Substitutions in an antibody Fv against a TipAS domain

The starting design was an antibody Fv, modelled with loops from both chains resting on a largely helical face of a bacterial TipAS antibiotic-recognition domain-containing protein. Every structure and outcome here was predicted by computer, and none has been tested at the bench.

Target sequence: YDTWKALDAELRQRLEAAVQAGILPEGAEGRALCELHRRWLAMTTPGMDPDKHRGIAELYVLDERFTQYYDRTVPGCARFLRDAVAR

Starting design: VH: EVQLVESGGGLVKPGGSLRLSCAASGFTFSNNFMNWVRQAPGKGLEWVGRIVPKGHTLPTDYAAPVKGRFTISRDDSKNTLYLQMNSLKSEDTAVYYCTTDEYYKGRTIYFAYWGQGTLVTVSS VL: QSVLTQPPSVSGAPGQRVTISCTGSSSNSDLDFPVYWYQQLPGTAPKLIIYGNSNRRSGVPDRFSASKSGPSASLAITGLQAEDEADYYCQSLDQILPTADVFGTGTKVTVL

Predicted structure:
């Protein structure tokens, strides 16, 4: 639980910083955010594989409830995360 | 006038299979997310699963109690949503509703339209 | 998986105000996603009445209102009428299992 909350907070902070800095999702920070997001999901979702991970991230741009969640402070976070995971 | 009409409910023994259909009209079916929601007699609403429009890599998503046993599919040419239910248990006894979203002034309104439901009874 | 907990029942006399709470399974976690409210009259399918925390759907009387604060959401019915006797459900995305939708446990409103 505490580890799960800590990963969530780190993910949100680094994702927002990356988008604000204009970093491309294809680079090292994008790969790090992809792995951080996968670890966060794996704590609550058994059977996390690359296809399931990509599918969940795709939903963040398809379902505006998730888009608004990630974009609540810095616009573009949901798309950045989707693009980082889609690699 | 959005309409959703479920059919295919009935009595089935434990371990059996049943296929539900939902005939849709009054909206562009191929563009909509579709859901199944169920309600056991005298109980609350339970989300069963969601299918997205074709052309996306997102797999169909299911609630844990039905994962691996239920399969949602769609036929956009017939404006029809399906629920294939296998390995049925007494806990699956419920009214099954087909639902979809409304898109209104640039916003999505989730679970906005509901059919009347179809009853599935799983009993020995 | 997360649970949205509602009181099993609330009651009021005609003209009174009733409120229905909707609380996430972790009481120290805010509800991060929008909350929706559904009315289910006896023998009928659910009907959406409130979307996006506080927006009334077209045709819903303004005596229905809703809000969300911190770990919980609330539906209020003022000027309670006999036709308001129904089951009410909140709905949101699962706070723990990503991509899953969750309905609240349901509240029966009784008009005395």
């Amino acid at each position: 639980y505490d580890t799960w909350k800590a990963l969530d907070a780190e993910l949100r902070q680094r994702l927002e910083a990356a988008v604000q800095a204009g970093i491309l999702p294809e680079g090292a920070e994008g790969r790090a955010l992809c792995e951080l997001h996968r670890r966060w999901l794996a704590m609550t979702t058994p059977g996390m594989d690359p296809d399931k991970h990509r599918g969940i991230a795709e939903l963040y741009v398809l379902d505006e409830r998730f888009t608004q969640y990630y974009d609540r402070t810095v616009p573009g976070c949901a798309r950045f995360l989707r693009d980082a995971v889609a690699r | 006038e959005v309409q959703l009409v479920e059919s295919g409910g009935g009595l089935v023994k434990p371990g059996g299979s049943l296929r539900l259909s939902c005939a849709a009209s009054g909206f562009t079916f191929s563009n909509n997310f579709m859901n199944w929601v169920r309600q056991a007699p005298g109980k609350g609403l339970e989300w069963v699963g969601r299918i997205v429009p074709k052309g996306h890599t997102l797999p169909t998503d299911y609630a844990a109690p039905v994962k691996g046993r239920f399969t949602i599919s769609r036929d956009d040419s017939k404006n029809t949503l399906y629920l294939q239910m296998n390995s049925l248990k007494s806990e699956d006894t419920a009214v099954y509703y087909c639902t979809t979203d409304e898109y209104y002034k640039g916003r999505t309104i989730y679970f906005a339209y509901w059919g009347q439901g179809t009853l599935v009874t799983v009993s020995s | 998986q997360s649970v949205l907990t509602q009181p099993p029942s609330v009651s009021g006399a005609p003209g009174q105000r009733v409120t229905i709470s909707c609380t996430g399974s972790s009481s120290n976690s805010d509800l991060d996603f929008p909350v929706y409210w559904y009315q289910q009259l006896p023998g009928t399918a659910p009907k959406l009445i409130i979307y996006g925390n506080s927006n009334r759907r077209s045709g819903v009387p303004d005596r229905f209102s809703a809000s969300k604060s911190g770990p919980s959401a609330s539906l209020a019915i003022t000027g309670l009428q006999a036709e308001d006797e129904a089951d009410y459900y909140c709905q949101s995305l699962d706070q723990i299992l990503p991509t899953a939708d969750v309905f609240g446990t349901g509240t029966k409103v009784t008009v005395l």

Binder residues carry H: for the heavy chain or L: for the light chain, and target residues have no prefix. Numbering is sequential along each chain and follows no antibody scheme.

At the start, H:F33, H:H56 and H:L58 covered a patch formed by G55, L59 and L62, while H:T108 and H:Y110 hydrogen-bonded to the acidic pair D63 and E64. On the light chain, L:F33 and L:L93 lay against R65 and F66, and L:D101 formed a salt bridge with R65. The tip of CDR-L3 reached L41, T44, I56 and L59.

The first variant made the substitution H:L58→Q in CDR-H2, where the leucine had rested on G55 and L59. The modelled interface improved, and this became the best design so far. The glutamine lay against D51 and K52 instead, and L:P98 gained contact with I56. A polar amide plausibly suited those charged neighbours, and it may have let the loop settle differently.

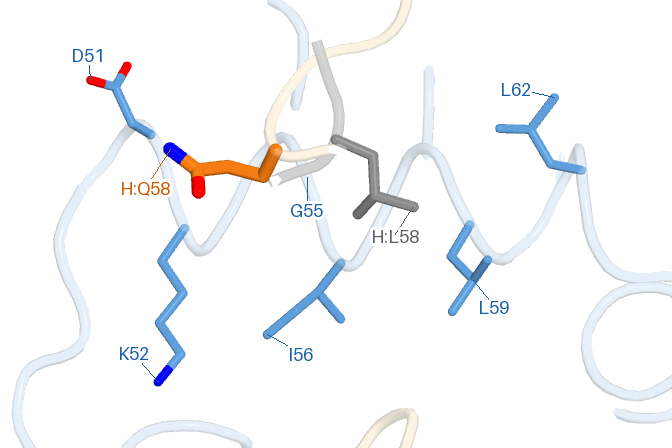
H:L58→Q is shown near D51, K52, G55 and L59, with the old side chain in gray, the new one in orange and target residues in blue. Only one of the repeated predictions is pictured each time, with dashes for its possible hydrogen bonds; a bond that most other predictions lack is treated as absent in the text.

The next variant combined the reversal H:Q58→L, at the contact with D51 and K52, with H:Y104→E, at a CDR-H3 position that had no steady contact. Predicted binding was weaker, so the glutamine stayed. The leucine returned to G55 and L59, the glutamate found no partner, and E58 lost its hydrogen bonds to H:H56 and the backbone of H:T57. Together with the first variant, this suggested that the glutamine helped partly by positioning its neighbours.

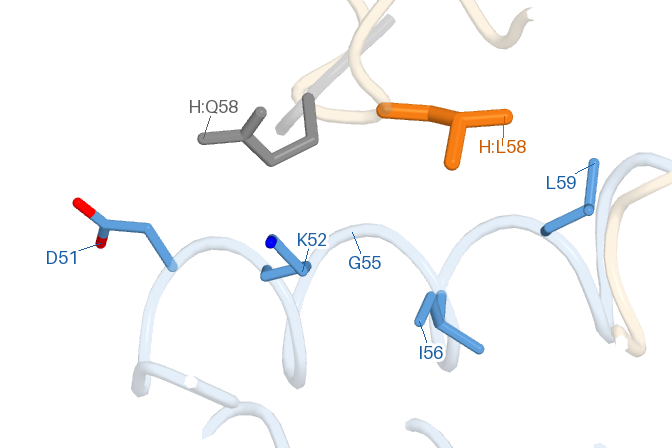
H:Q58→L is shown with D51, K52, G55 and L59.

In CDR-L3, L:L93→R was tried with L:D101→W. The leucine had packed against R65 and F66, and the aspartate had paired with R65. Predicted affinity was far lower, and neither substitution was kept. The binder could not be placed with confidence, so its new contacts were unknown. Removing an acid beside R65 while adding a positive charge and a bulky ring nearby was a likely cause.

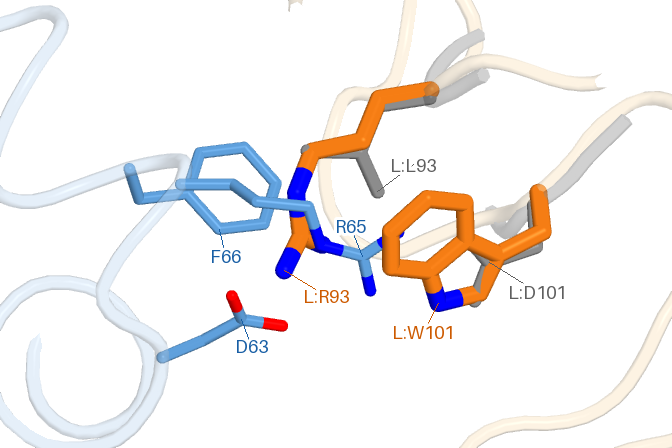
L:L93→R and L:D101→W are laid onto the earlier design's pose, beside D63, R65 and F66.

H:H56→I replaced a CDR-H2 histidine that hydrogen-bonded to E58 and touched both E58 and L62. The substitution was predicted to weaken binding greatly and was dropped. No reliable pose emerged. An isoleucine side chain cannot donate a hydrogen bond, and its branched shape may have fitted poorly where a flat ring had been.

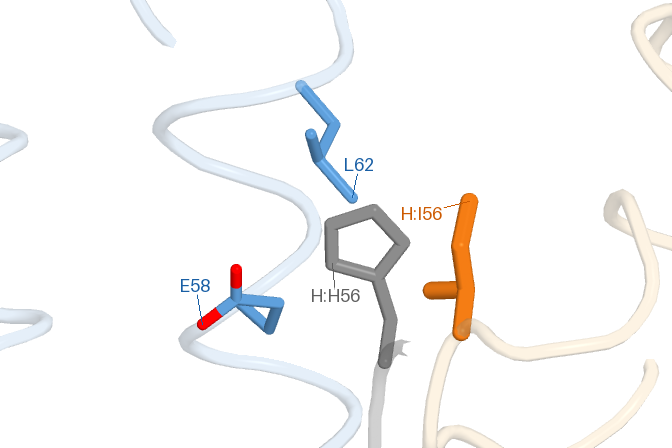
H:H56→I is shown beside E58 and L62.

H:T108→R, L:D94→A and L:T99→N came together. H:T108 had hydrogen-bonded to E64 through both side chain and backbone, L:D94 had no lasting contact, and L:T99 had rested on I56 and L59. The modelled interface deteriorated sharply, and the set was discarded. With the pose too uncertain to read, no one substitution could be blamed, though a long arginine might have disturbed the bonds to E64, and asparagine might have suited its nonpolar neighbours poorly.

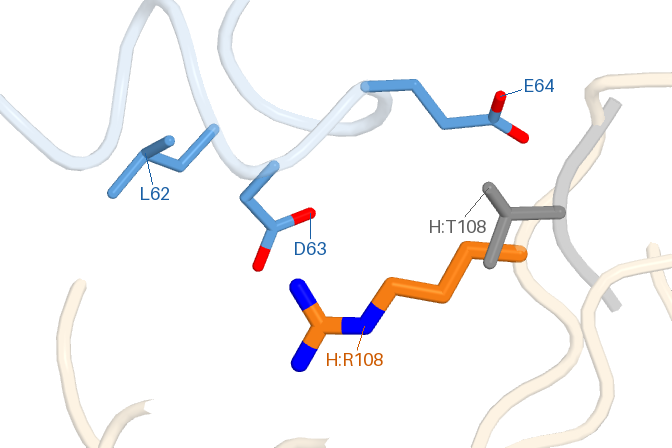
H:T108→R is shown with L62, D63 and E64.

Another variant carried L:S29→D, L:F33→H and L:I96→F. The serine had no steady contact at this stage, the phenylalanine lay across R65, F66 and Y69, and the isoleucine touched T44. Predicted affinity was lower, and the best design so far was unchanged. L:D29 gained a hydrogen bond to Y1 and a salt bridge with K5, and L:F96 met Y1 and W4, but L:H33 retained only Y69. The new contacts near the start of the target chain may have been worth less than the packing given up on R65 and F66.

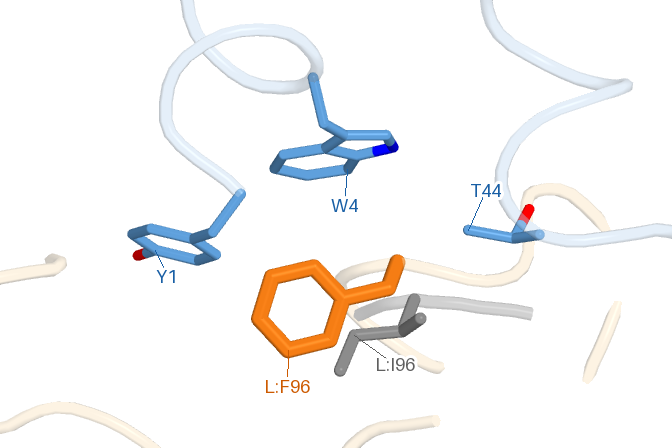
L:I96→F is shown with Y1, W4 and T44.

H:G106→K was then paired with L:D101→E. The glycine, in CDR-H3, had only grazed E64, while the aspartate held the salt bridge to R65. Predicted binding was stronger, and both were carried forward. The lysine still only grazed E64. The glutamate kept the salt bridge but came near the like-charged D63, and L:I96 lost its packing on T44. These contacts did not explain the gain, although a longer reach toward R65 or a positive charge near E64 might have helped.

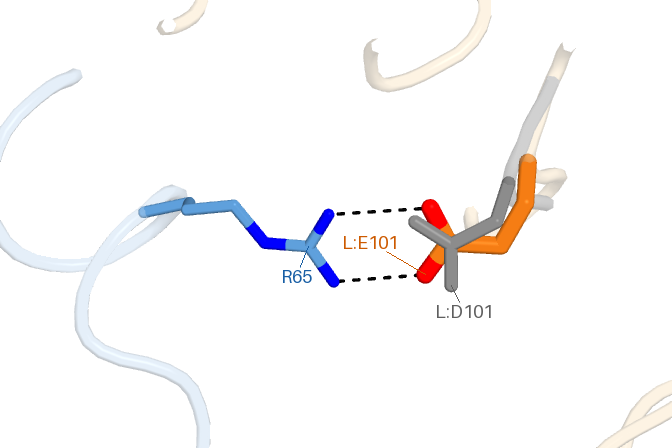
L:D101→E is shown beside R65.

Next came H:K105→G, L:P98→I and L:T99→G. The lysine had no regular partner on the target, the proline touched L41, and the threonine lay on I56 and L59. The modelled interface improved, and all three joined the best design so far. L:I98 reached a hydrophobic cluster of W40, L41, Y60 and F66, while L:G99 just brushed L59 and F66. Nearby, L:I96 packed against T44 and bonded to it through the backbone, and L:L97 met T45. Burial of the isoleucine seemed a likely contributor, perhaps with glycine giving the loop room, but this variant alone could not separate the effects.

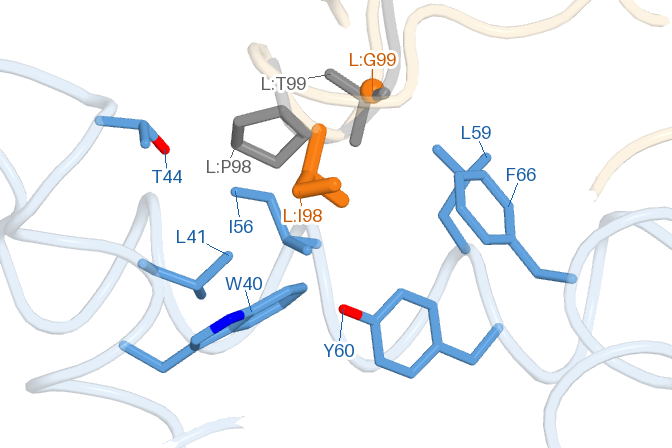
L:P98→I and L:T99→G are shown among W40, L41, I56, L59, Y60 and F66.

In CDR-H1, H:F33→L replaced a ring that lay on L59, L62 and D63. Predicted affinity was lower, so the phenylalanine remained. The leucine made no steady contact, and L:L97 lost T45. Hydrophobicity alone was apparently insufficient here without the reach and breadth of the ring.

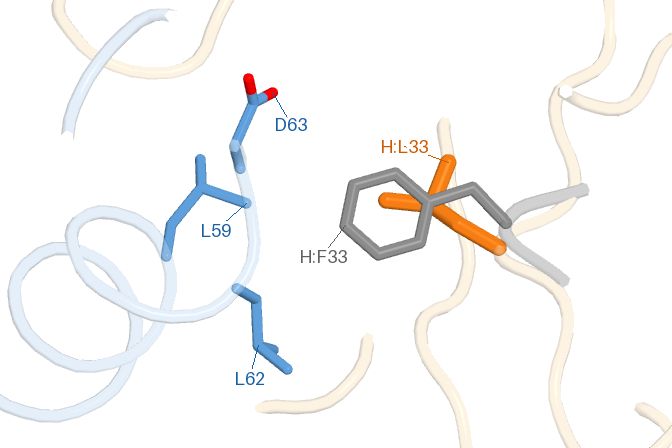
H:F33→L is shown with L59, L62 and D63.

L:L93→T changed only the leucine that sat against R65 and F66. Predicted binding was much weaker, and the leucine was retained. The threonine had no lasting contact, the binder shifted on the target, and L:I98 lost Y60. This suggested that the nonpolar bulk of leucine helped seat the whole loop, a reading also consistent with the earlier variant that put arginine here.

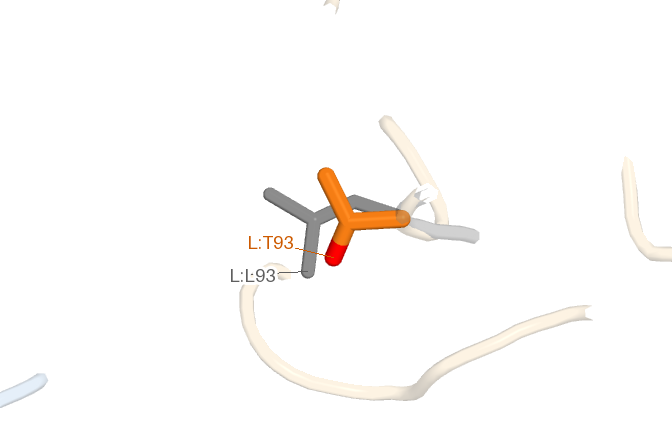
L:L93→T is shown with the old binder laid onto the new pose and no target residue near enough to draw.

The reversal L:I98→P acted on the residue lying among W40, L41, Y60 and F66. The modelled interface deteriorated greatly, and the isoleucine stayed. Proline touched only L41 and I56, and the contacts of L:L97 with T45, H:F33 with D63 and H:T57 with D51 disappeared, although H:P59 and H:T108 gained others. As a lone substitution, this isolated the value of isoleucine over proline, which probably came from reaching the aromatic side chains of the cluster.

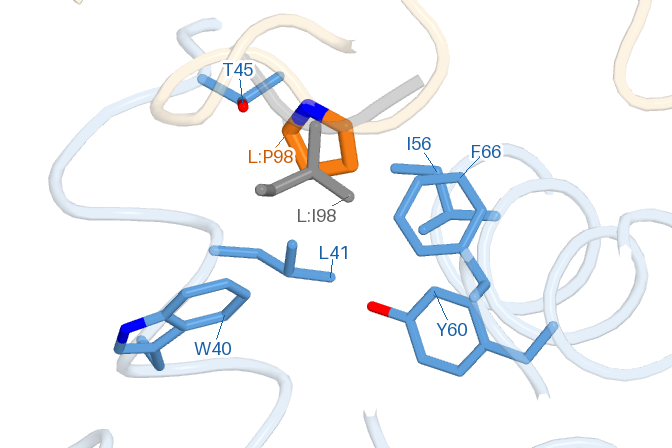
L:I98→P is shown with W40, L41, I56, Y60 and F66.

In CDR-L1, L:F33→V replaced the ring spanning R65, F66 and Y69. This was predicted to weaken binding substantially and was not kept. The valine scarcely reached R65, and L:I98 lost contact with Y60. Like histidine before it, valine did not cover R65 and F66, so a large nonpolar ring appeared to suit the position.

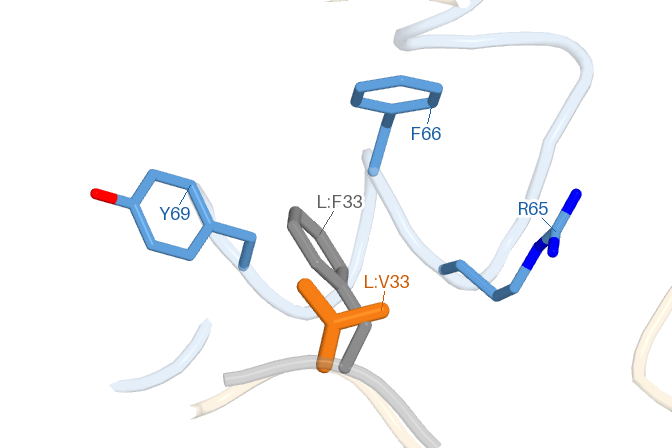
L:F33→V is shown beside R65, F66 and Y69.

L:L97→D and L:I98→F were tried together, the first at the contact with T45 and the second at the cluster of W40, L41, Y60 and F66. Predicted affinity was lower, and the pair was set aside. The phenylalanine kept those partners and added Y69 and Y70, but the aspartate hardly touched T45, H:F33 lost D63, and H:T57 lost R54. The larger ring may have nudged the binder out of place, or a charge may have been costly where leucine had packed.

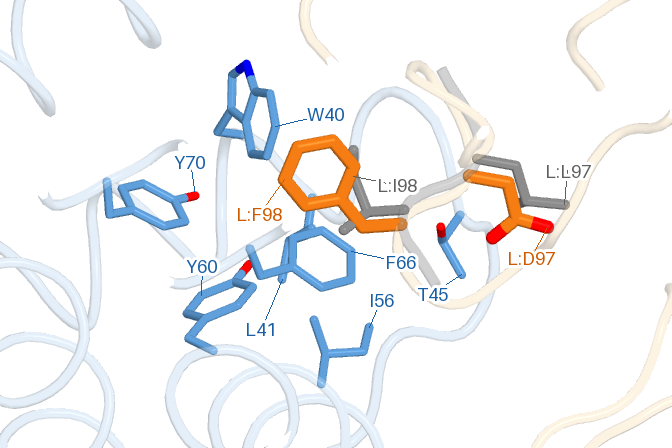
L:I98→F and L:L97→D are shown with W40, L41, T45, Y60, F66 and Y70.

H:Q58→L and H:K106→G restored two starting residues. By then the glutamine only skimmed D51, G55 and E58, as the lysine did E64. Predicted binding was weaker, so neither reversal was adopted. The leucine packed on G55, E58, L59 and L62, and H:T108 gained a hydrogen bond to E64, yet H:T57 lost D51 and R54, and H:F33 lost D63. Leucine again seemed to pack at its neighbours' expense, though removing the lysine may also have mattered.

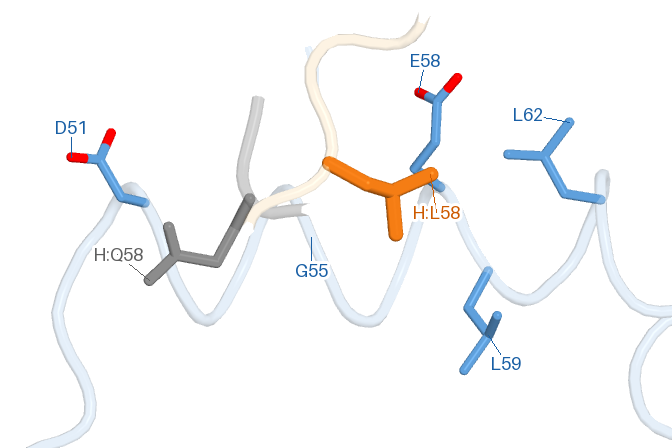
H:Q58→L is shown with D51, G55, E58, L59 and L62.

A further variant combined H:T108→Q, H:Y110→R and L:G99→W. The threonine had rested on E64, and the glycine had brushed L59 and F66. The tyrosine had packed on D63 and R65 while hydrogen-bonding to D63 and the backbone of E64. The modelled interface deteriorated, and none was kept. H:Q108 bonded to the backbone of L62 and E64, H:R110 formed a salt bridge with D63 but sat near the positive R65, and L:W99 bonded to T45 and packed on T45 and I56. Meanwhile H:T57 lost D51 and R54, and H:F33 lost D63. Repulsion from R65 or crowding by the tryptophan could have outweighed the new bonds.

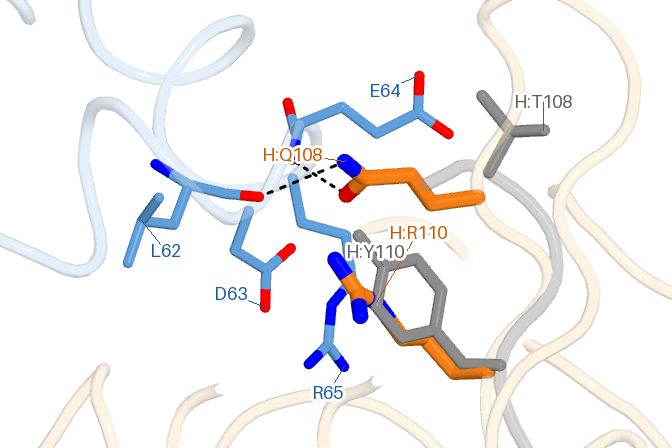
H:Y110→R and H:T108→Q are shown with L62, D63, E64 and R65.

The best design overall was therefore the eighth variant, carrying H:L58→Q, H:K105→G, H:G106→K, L:P98→I, L:T99→G and L:D101→E. Its predicted binding was far stronger than that of the starting design, and its interface was modelled with confidence.

Final design: VH: EVQLVESGGGLVKPGGSLRLSCAASGFTFSNNFMNWVRQAPGKGLEWVGRIVPKGHTQPTDYAAPVKGRFTISRDDSKNTLYLQMNSLKSEDTAVYYCTTDEYYGKRTIYFAYWGQGTLVTVSS VL: QSVLTQPPSVSGAPGQRVTISCTGSSSNSDLDFPVYWYQQLPGTAPKLIIYGNSNRRSGVPDRFSASKSGPSASLAITGLQAEDEADYYCQSLDQILIGAEVFGTGTKVTVL

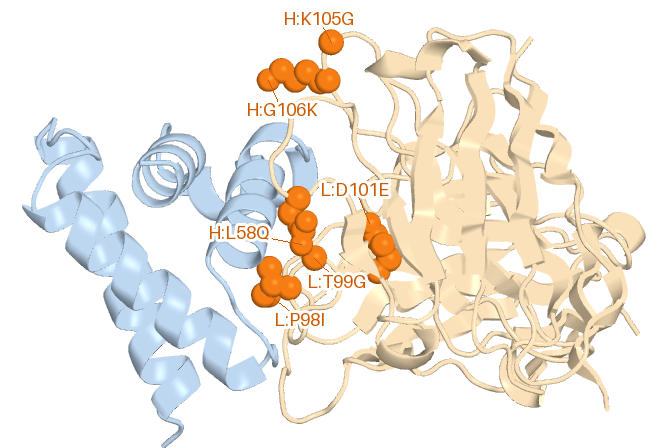
The whole final complex is shown with the target in pale blue, the binder in pale orange and the side chains that differ from the start as orange spheres.

For this target, the predictions favored well-fitted nonpolar side chains around F66: isoleucine at L:98 reaching W40, L41 and Y60, with leucine at L:93 and phenylalanine at L:33 also covering R65. On the heavy chain they favored phenylalanine at H:33 over L59 and L62, histidine at H:56 beside E58, and glutamine over leucine at H:58, which left H:T57 against D51, R54 and E58. The favored design also had an acid at L:101 for R65, threonine at H:108 and tyrosine at H:110 along D63 and E64, and glycine at L:99, though these positions were changed only in combinations. The predictions argued against shrinking the central hydrophobic residues or putting proline at L:98 and, less certainly, against placing positive charge beside R65. They also warned against chasing extra contacts, since several variants that gained them while disturbing the existing packing were predicted to bind more weakly.